Scientist: The target is a type II toxin-antitoxin system death-on-curing family toxin from an Acidimicrobiia bacterium.
Target sequence: MASRYLTVVEVLAIHQALVDEFGVVSGVRDMGALESAVFRPQTGYYDDPIAEAAALMESLIKNHPFFDGNKRVGLAAADIHLRMNGWYIVGDPRSIADNIIELIEERRLDQMTLDDLLRETTEER
Starting binder, 76 residues: MEEIDEEEFEEFMEENRDKIEEASEMFRELQEMLKEAGGDEEKIKMLINMAKEILKRYFLPYFRSLRLYRILLYLR

Here is the predicted structure of the unmutated complex.
């Protein structure tokens, strides 16, 4: 079963919305890093939309394609990917954000830990 | 700021299915134009703004009213 995938232009648009809504500093630091992150969910390695969203999020955060807002664009892109494919984040917002920050601070954020977090906080609809 | 719950979101998606499919096609067209822009910064900015306007029409409730928005506030 093939997921629907975000394009580079869609992720650029998501980031621009964060610039407008949250005061994120604009600018793409590394377009190649962005293209690589956007492509990663499409490689066929991932079994379902949650695994794909985790891969997308990890790559957007770690590849650092933007000068600012990489954590937020990573989460926003993951959330939109999930929703496009019938999955919905339902967990407590503060708890989810705290867990993401903890994973980053402890240097444990990767595709597998994000997959665990998303599976615990997401429902299929 | 107006919040919507998940049932309202599902109704929105169902009521707007044709528009959402049209938006997806428009994003693919914009992606091709982005590839053709090369390093033309002014054209790239125009394409990003066009994509943002399509995204807002299609996803605005996500950013302003849903759990995503609150999670984003906590992430800084």
């Amino acid at each position: 079963m093939a997921s629907r995938y975000l394009t580079v232009v869609e992720v650029l648009a998501i980031h621009q919305a964060l610039v407008d809504e949250f005061g994120v500093v604009s600018g793409v630091r590394d377009m190649g890093a962005l293209e690589s992150a956007v492509f990663r969910p499409q490689t066929g390695y991932y079994d379902d939309p949650i695994a794909e969203a985790a891969a997308l999020m990890e790559s957007l955060i770690k590849n650092h394609p933007f000068f600012d807002g990489n954590k937020r664009v990573g989460l926003a892109a993951a959330d939109i990917h999930l929703r496009m494919n019938g999955w919905y984040i339902v967990g407590d917002p503060r708890s989810i954000a705290d867990n993401i920050i903890e994973l980053i601070e402890e240097r444990r954020l990767d595709q597998m830990t994000l997959d665990d977090l998303l599976r615990e906080t997401t429902e299929e609809r | 700021m107006e919040e919507i719950d998940e049932e309202e979101f599902e109704e929105f998606m169902e009521e707007n299915r044709d528009k959402i499919e049209e938006a997806s096609e428009m994003f693919r067209e914009l992606q091709e134009m982005l590839k053709e822009a090369g390093g033309d910064e002014e054209k790239i900015k125009m394409l990003i703004n066009m994509a943002k306007e399509i995204l807002k029409r299609y996803f605005l409730p996500y950013f302003r009213s849903l759990r995503l928005y609150r999670i984003l506030l906590y992430l800084r």
Every structure and every binding effect we discuss comes from computation; none has been measured. The first round has two mutations together: glutamine 31 to asparagine and leucine 73 to alanine. Gln31, in the binder's helix 1, rests against the target's Thr7 and Val8, and its side chain hydrogen-bonds to the backbone of Val8. Leu73, in helix 3, sits against the target's Phe22. Is binding better after this pair, or not?

Colleague: Better, yes, by prediction. Asn31 still touches Thr7, now reaches Val9, and hydrogen-bonds to the backbone of both Val8 and Val9. Ala73 has almost no contact left with Phe22, while the binder's Leu34 now leans on Val8 and Val9. The shorter amide may suit this strip of backbone, but the mutations came together, so neither can be given the credit. Both are carried forward.

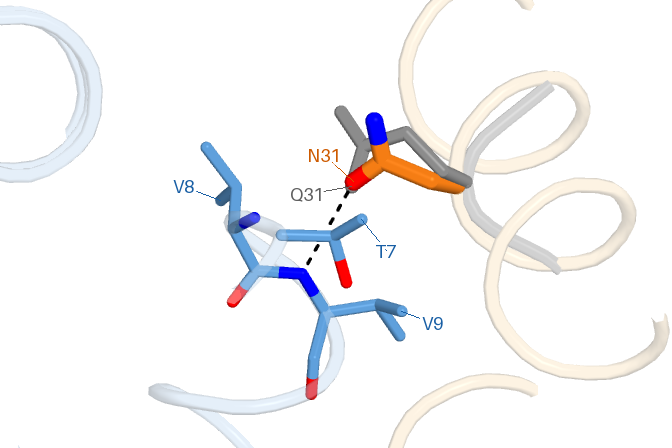
Close-up of glutamine 31 to asparagine, with the old side chain in gray, the new one in orange and the target's Thr7, Val8 and Val9 in blue. Throughout, dashed lines are the polar contacts of just the one model drawn; the text counts only contacts that most of the models share.

Scientist: So the reference now has Asn31 and Ala73. Next is the binder's Leu68, in helix 3, which touches the target's Leu75 and Asp79. Before I put leucine 68 to methionine on the order sheet, tell me: does it hurt predicted binding to the target?

Colleague: No, it's essentially neutral in the prediction, so the reference stays as it is. Met68 keeps Asp79 but loses Leu75. Around it, the binder's Tyr62 picks up a hydrogen bond to Asp79, while Phe9 lets go of Tyr88 and Arg67 loses its hold on Ile89. One greasy side chain of similar size has replaced another, which may be why little changes overall.

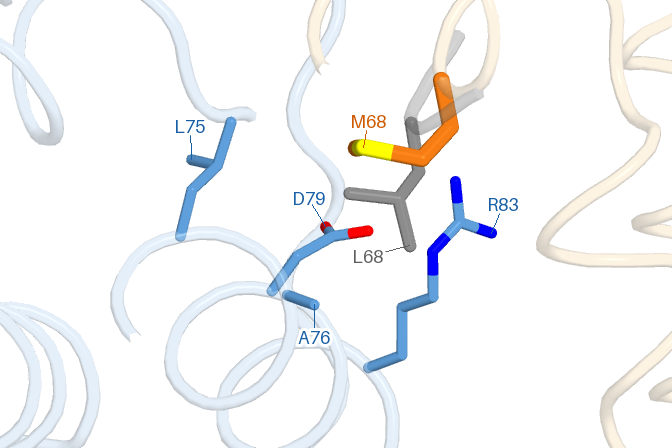
Close-up of leucine 68 to methionine, with the target's Leu75, Ala76, Asp79 and Arg83.

Scientist: Consider phenylalanine 9 to leucine together with leucine 34 to isoleucine, both in helix 1. Phe9 lies against the target's Arg83 and Tyr88, and Leu34 against Val8 and Val9. Does the pair raise, lower, or preserve predicted binding to the target?

Colleague: Lowers it, and by a large margin in the prediction. The model can't settle on a reliable placement for this variant, so there are no new contacts to read. Losing the aromatic ring beside Arg83 and Tyr88 could be costly, but the isoleucine changed at the same time, and nothing here separates the two. Neither is kept.

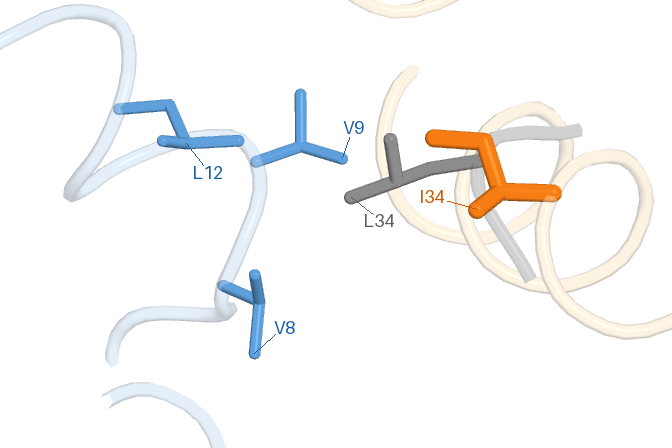
Close-up of leucine 34 to isoleucine, with the target's Val8, Val9 and Leu12.

Scientist: Back to the reference with Asn31 and Ala73, then. Another pair: glutamate 7 to glutamine in helix 1, and leucine 72 to isoleucine in helix 3. Glu7 has no steady contact with the target. The binder's Leu72 is buried against the target's Phe22, Arg72 and Leu75. Is predicted binding better after these two, or not?

Colleague: Not better; it's predicted to be unchanged, and the reference stands. Gln7 also makes no steady contact. Ile72 keeps Phe22 and the target's Arg72, and trades Leu75 for Leu18. Elsewhere, the binder's Glu6 gains a salt bridge with Arg83, and Arg67 loses Ile89. Isoleucine is as greasy as leucine, so it probably serves this nonpolar patch about as well, though the two mutations were only seen together.

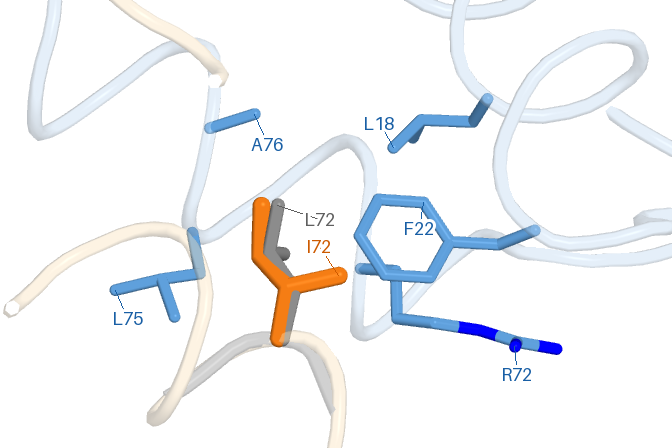
Close-up of leucine 72 to isoleucine, with the target's Leu18, Phe22, Arg72, Leu75 and Ala76.

Scientist: Now helix 2. The binder's Ile48 sits on the target's Leu12 and Gln16. Before I put isoleucine 48 to threonine on the order sheet, tell me: does it hurt predicted binding to the target?

Colleague: No, it's actually predicted to help. Thr48 touches the same two residues, Leu12 and Gln16. Nearby, the binder's Ala51 now meets Val9 and Lys52 meets Ala13. Threonine has both a methyl and a hydroxyl, which may suit a spot with one greasy neighbour and one polar one. This mutation joins the reference.

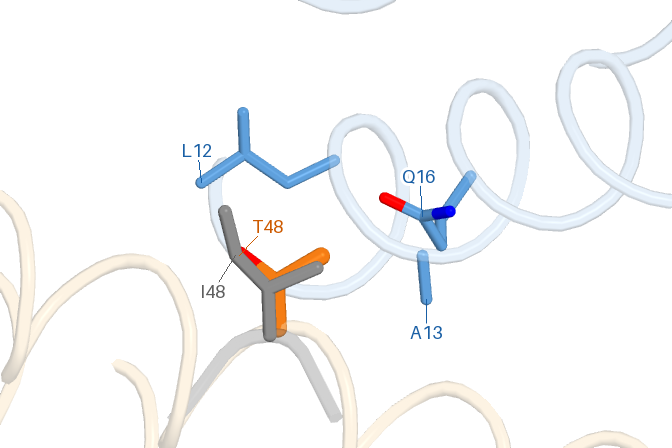
Close-up of isoleucine 48 to threonine, with the target's Leu12, Ala13 and Gln16.

Scientist: The reference is now Asn31, Thr48 and Ala73. With Thr48 in place, consider leucine 68 to methionine once more. Leu68 still touches the target's Leu75 and Asp79. Does the mutation raise, lower, or preserve predicted binding to the target?

Colleague: Preserves it, by prediction, so Leu68 stays in the reference. Met68 holds both Leu75 and Asp79 this time, and the only listed loss is the binder's Ile71 coming away from Ala97. The likely reading is the same as before: two flexible, greasy side chains of similar size are close to interchangeable here.

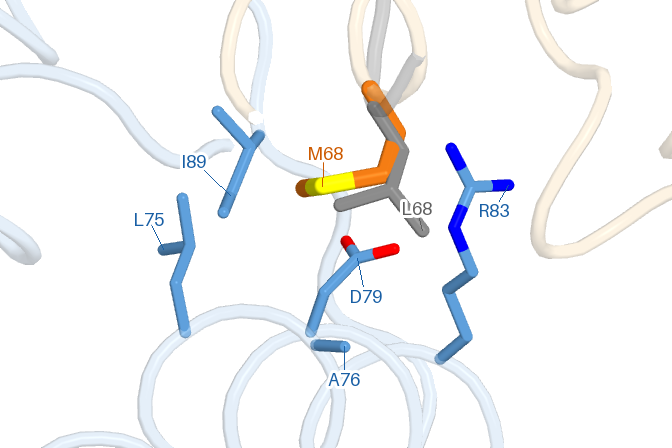
Close-up of leucine 68 to methionine with threonine 48 present, showing the target's Leu75, Ala76, Asp79, Arg83 and Ile89.

Scientist: Next, phenylalanine 27 to alanine. Phe27 is in the binder's helix 1, and its ring lies on the target's Glu10. Is predicted binding better after it, or not?

Colleague: Not. It's predicted to be worse, a plain loss rather than a collapse, and Phe27 stays. Ala27 still touches Glu10. The binder's Thr48 loses Gln16 and Lys52 loses Ala13, while Leu72 gains Leu18. Alanine offers far less surface than a phenyl ring, and that missing bulk is the probable cost.

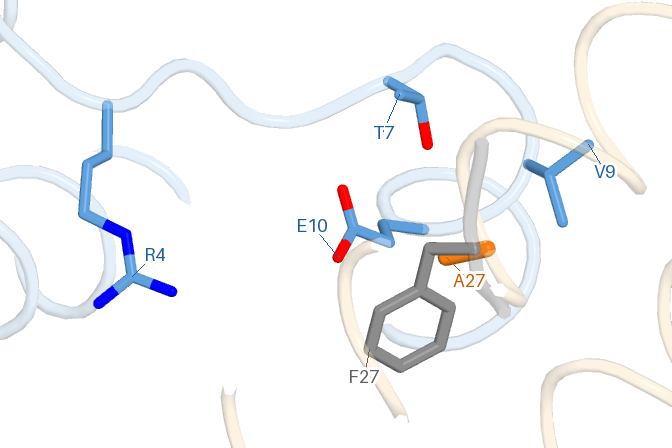
Close-up of phenylalanine 27 to alanine, with the target's Arg4, Thr7, Val9 and Glu10.

Scientist: The binder's Glu6, near the start of helix 1, forms a salt bridge with the target's Arg83. Before I put glutamate 6 to glutamine on the order sheet, tell me: does it hurt predicted binding to the target?

Colleague: No, it's essentially neutral in the prediction, and the reference keeps Glu6. Gln6 has no charge to pair with Arg83 and rests on Tyr88 instead. The binder's Ser65 also drops a hydrogen bond to Arg83. On contacts alone I would expect some penalty, so they don't explain this result.

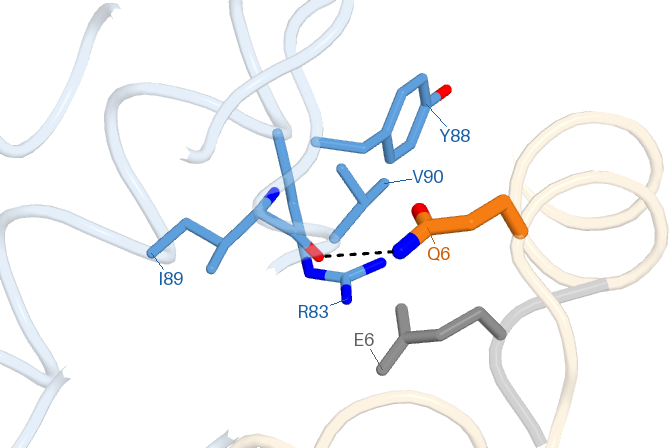
Close-up of glutamate 6 to glutamine, with the target's Arg83, Tyr88, Ile89 and Val90.

Scientist: Consider alanine 51 to phenylalanine. Ala51 is in helix 2, close against the target's Val9. Does it raise, lower, or preserve predicted binding to the target?

Colleague: Lowers it, heavily, in the prediction. The model finds no placement it trusts, so the contacts of Phe51 can't be described. The simplest inference is size: a large ring probably doesn't fit where a small alanine already sits against Val9. Ala51 stays.

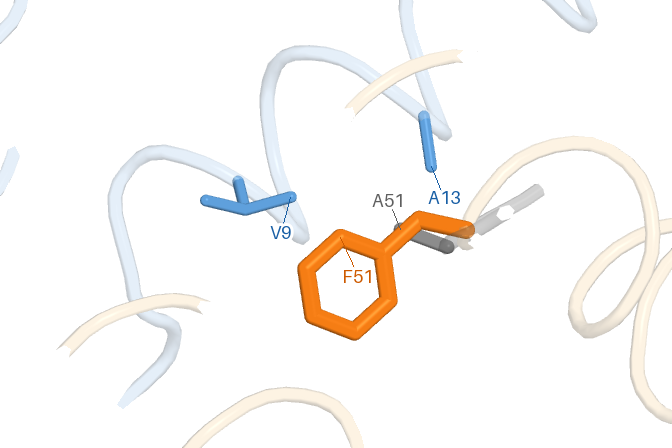
Close-up of alanine 51 to phenylalanine, with the target's Val9 and Ala13.

Scientist: The reference is still Asn31, Thr48 and Ala73. At position 68 in helix 3, where the binder's Leu68 touches the target's Leu75 and Asp79, the mutation is now leucine 68 to valine. Is predicted binding better after it, or not?

Colleague: Better, yes, and by a large margin in the prediction. Val68 touches the same two residues, Leu75 and Asp79. Elsewhere, the binder's Phe63 gains Glu21 and Phe22, but Phe9 loses Tyr88, Thr48 loses Gln16, Lys52 loses Ala13, and Arg28 ends up near the target's Arg4, an unhelpful pairing of like charges. Valine is shorter than leucine or methionine and may fit more neatly, yet the contacts don't account for so large a gain. Val68 is carried forward.

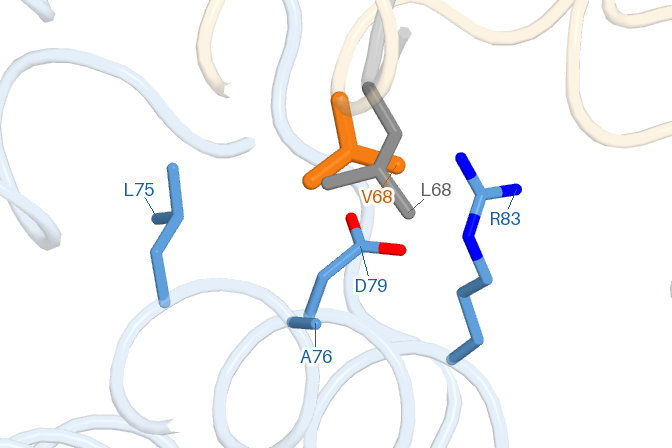
Close-up of leucine 68 to valine, with the target's Leu75, Ala76, Asp79 and Arg83.

Scientist: That makes the reference Asn31, Thr48, Val68 and Ala73. Toward the end of helix 3, the binder's Tyr74 lies over the target's Arg94 and Ala97. Before I put tyrosine 74 to arginine on the order sheet, tell me: does it hurt predicted binding to the target?

Colleague: Yes, binding is predicted to suffer, and badly. Arg74 still touches Arg94 and Ala97 and even gains a salt bridge with Asp98. But it puts a positive charge beside the positive Arg94 and gives up the aromatic ring, and the new salt bridge apparently doesn't make up for that. Tyr74 stays.

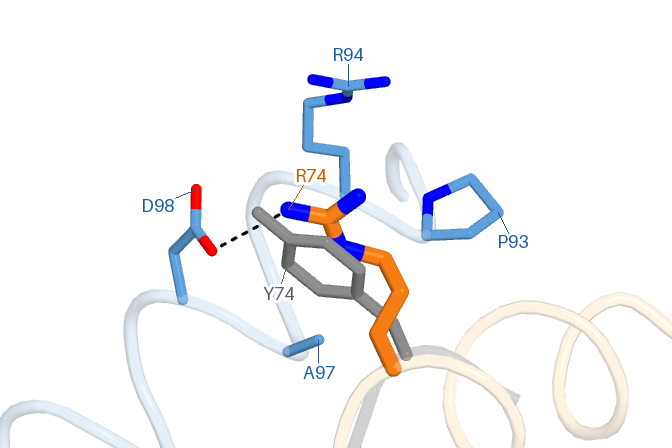
Close-up of tyrosine 74 to arginine, with the target's Pro93, Arg94, Ala97 and Asp98.

Scientist: Consider isoleucine 71 to methionine, also in helix 3. Ile71 nestles among the target's Leu75, Pro93, Ile96 and Ala97. Does it raise, lower, or preserve predicted binding to the target?

Colleague: Lowers it, by a wide margin in the prediction. Met71 keeps Pro93 and Ile96 but loses Leu75 and Ala97. The binder's Phe63 also comes off Glu21 and Phe22, though Phe9 regains Tyr88. Methionine is just as greasy, so shape is the likelier problem: a long, flexible chain seems to fill this pocket less well than a compact, branched one. Ile71 stays.

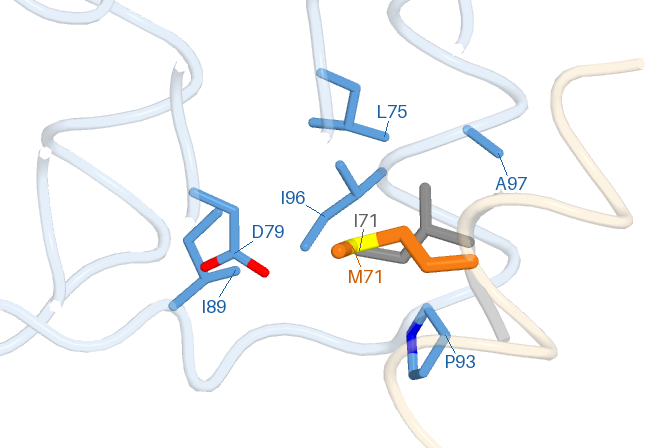
Close-up of isoleucine 71 to methionine, with the target's Leu75, Asp79, Ile89, Pro93, Ile96 and Ala97.

Scientist: The binder's Ser65, in helix 2, has no steady contact with the target in this reference. Is predicted binding better after serine 65 to valine, or not?

Colleague: Not. It's predicted to be much worse, so serine remains. Val65 only grazes the target's Arg83. The binder's Phe63 again loses Glu21 and Phe22, while Thr48 and Lys52 pick up Gln16 and Ala13. A greasy side chain has little to offer a charged arginine, but that alone hardly explains so large a drop.

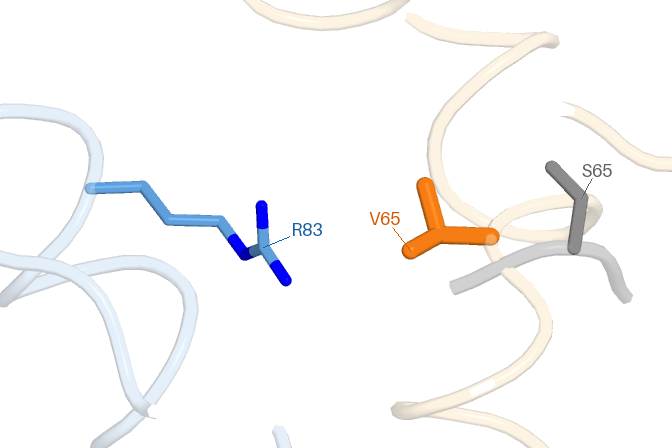
Close-up of serine 65 to valine, with the target's Arg83.

Scientist: Another pair: tyrosine 62 to alanine in helix 2, and arginine 76 to asparagine at the very end of the chain. Tyr62 has no steady contact, and the binder's Arg76 only brushes the target's Lys71 and Arg72. Before I put them on the order sheet, tell me: do they hurt predicted binding to the target?

Colleague: Yes, binding is predicted to suffer severely. Ala62 makes no steady contact either, and Asn76 gains a hydrogen bond to the target's Arg72. Phe63 loses Glu21 and Phe22 once more. Asn76 looks harmless on contacts, so removing the large Tyr62 ring is a natural suspect, but the pair was never split. Both original residues stay.

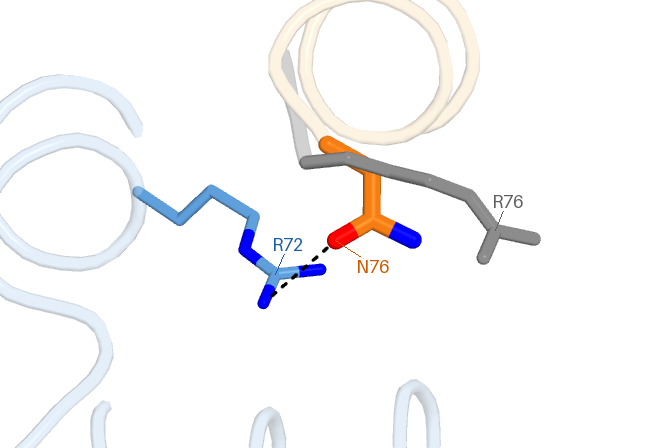
Close-up of arginine 76 to asparagine, with the target's Arg72.

Scientist: Consider leucine 72 to lysine. In this reference the binder's Leu72 is buried against the target's Phe22, Arg72, Leu75 and Ala76. Does it raise, lower, or preserve predicted binding to the target?

Colleague: Lowers it, drastically, in the prediction. The whole binder shifts on the target, and Lys72 ends up with no steady contact at all. A positive charge is a poor match for a greasy patch that also has the target's own Arg72 beside it. Leu72 stays.

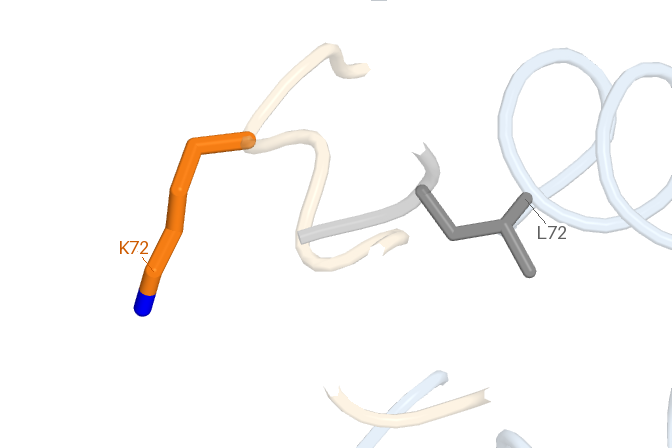
Close-up of leucine 72 to lysine, with the old binder laid onto the new pose and no target residue close enough to be drawn.

Scientist: Glutamate 6 to glutamine comes up again, now with Val68 in the reference. The binder's Glu6 still holds its salt bridge with the target's Arg83. Is predicted binding better after it, or not?

Colleague: Not. This time it's predicted to be far worse. Gln6 again swaps the salt bridge for contact with Tyr88, and the binder's Glu10 loses its own touch on Tyr88. Losing a charge opposite Arg83 is a plausible cost, but much the same exchange was neutral before Val68, and the contacts don't say why the background matters so much. Glu6 stays.

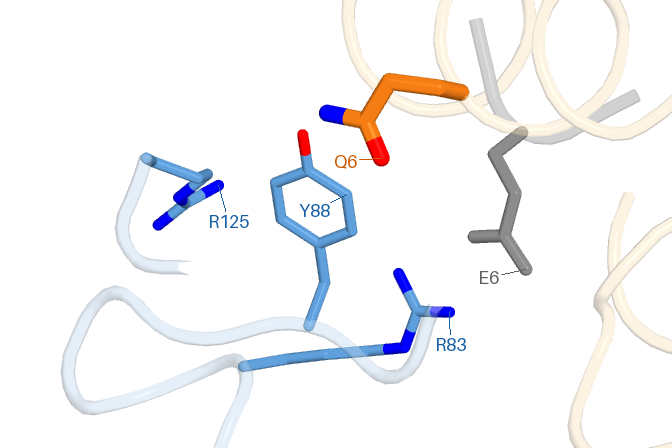
Close-up of glutamate 6 to glutamine with valine 68 present, showing the target's Arg83, Tyr88 and Arg125.

Scientist: Which design stands at the end, then?

Colleague: The one with Asn31, Thr48, Val68 and Ala73. It is predicted to bind far better than the starting design.
Final binder: MEEIDEEEFEEFMEENRDKIEEASEMFRELNEMLKEAGGDEEKIKMLTNMAKEILKRYFLPYFRSLRVYRILAYLR

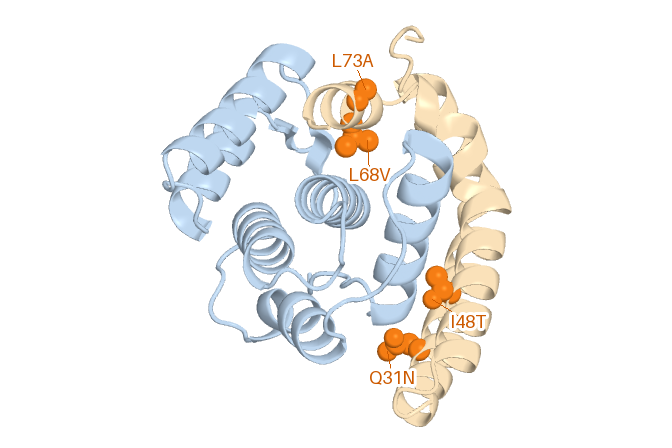
The whole final complex, with the target in pale blue, the binder in pale orange and the side chains that differ from the start as orange spheres.

Scientist: What does this target want from a binder, as far as the predictions go?

Colleague: Above all, they favor a well-fitted greasy face on helix 3. Position 71 wants a compact, branched isoleucine among Leu75, Pro93, Ile96 and Ala97. Position 72 wants a nonpolar side chain against Phe22 and Leu75: isoleucine was tolerated, alongside a change at 7, and lysine was not. Position 68 favors valine, with leucine and methionine equivalent to each other and behind it. Position 74 favors tyrosine over arginine beside Arg94.

Scientist: And the other two helices?

Colleague: On helix 1, Phe27 earns its bulk. Asn31 looks good against the backbone of Val8 and Val9, though it arrived with Ala73. Phe9 and Leu34 are best left alone, since changing both was heavily penalized and we can't say which mattered. Keeping Glu6 opposite Arg83 is the safer choice, because its importance depends on the background. On helix 2, threonine suits position 48, position 51 should stay small beside Val9, and position 65 prefers serine to valine. Tyr62 and Arg76 carry a shared warning, with no way to divide it.

Scientist: So what should I avoid?

Colleague: Avoid adding positive charge near the target's Arg72 and Arg94, forcing bulk in against Val9, and treating greasy residues as interchangeable in the pocket around Ile71. Be wary, too, of judging a mutation by its contacts alone: Arg74 gained a salt bridge and was still predicted to be far worse. And recheck old results whenever the reference changes, as Glu6 shows.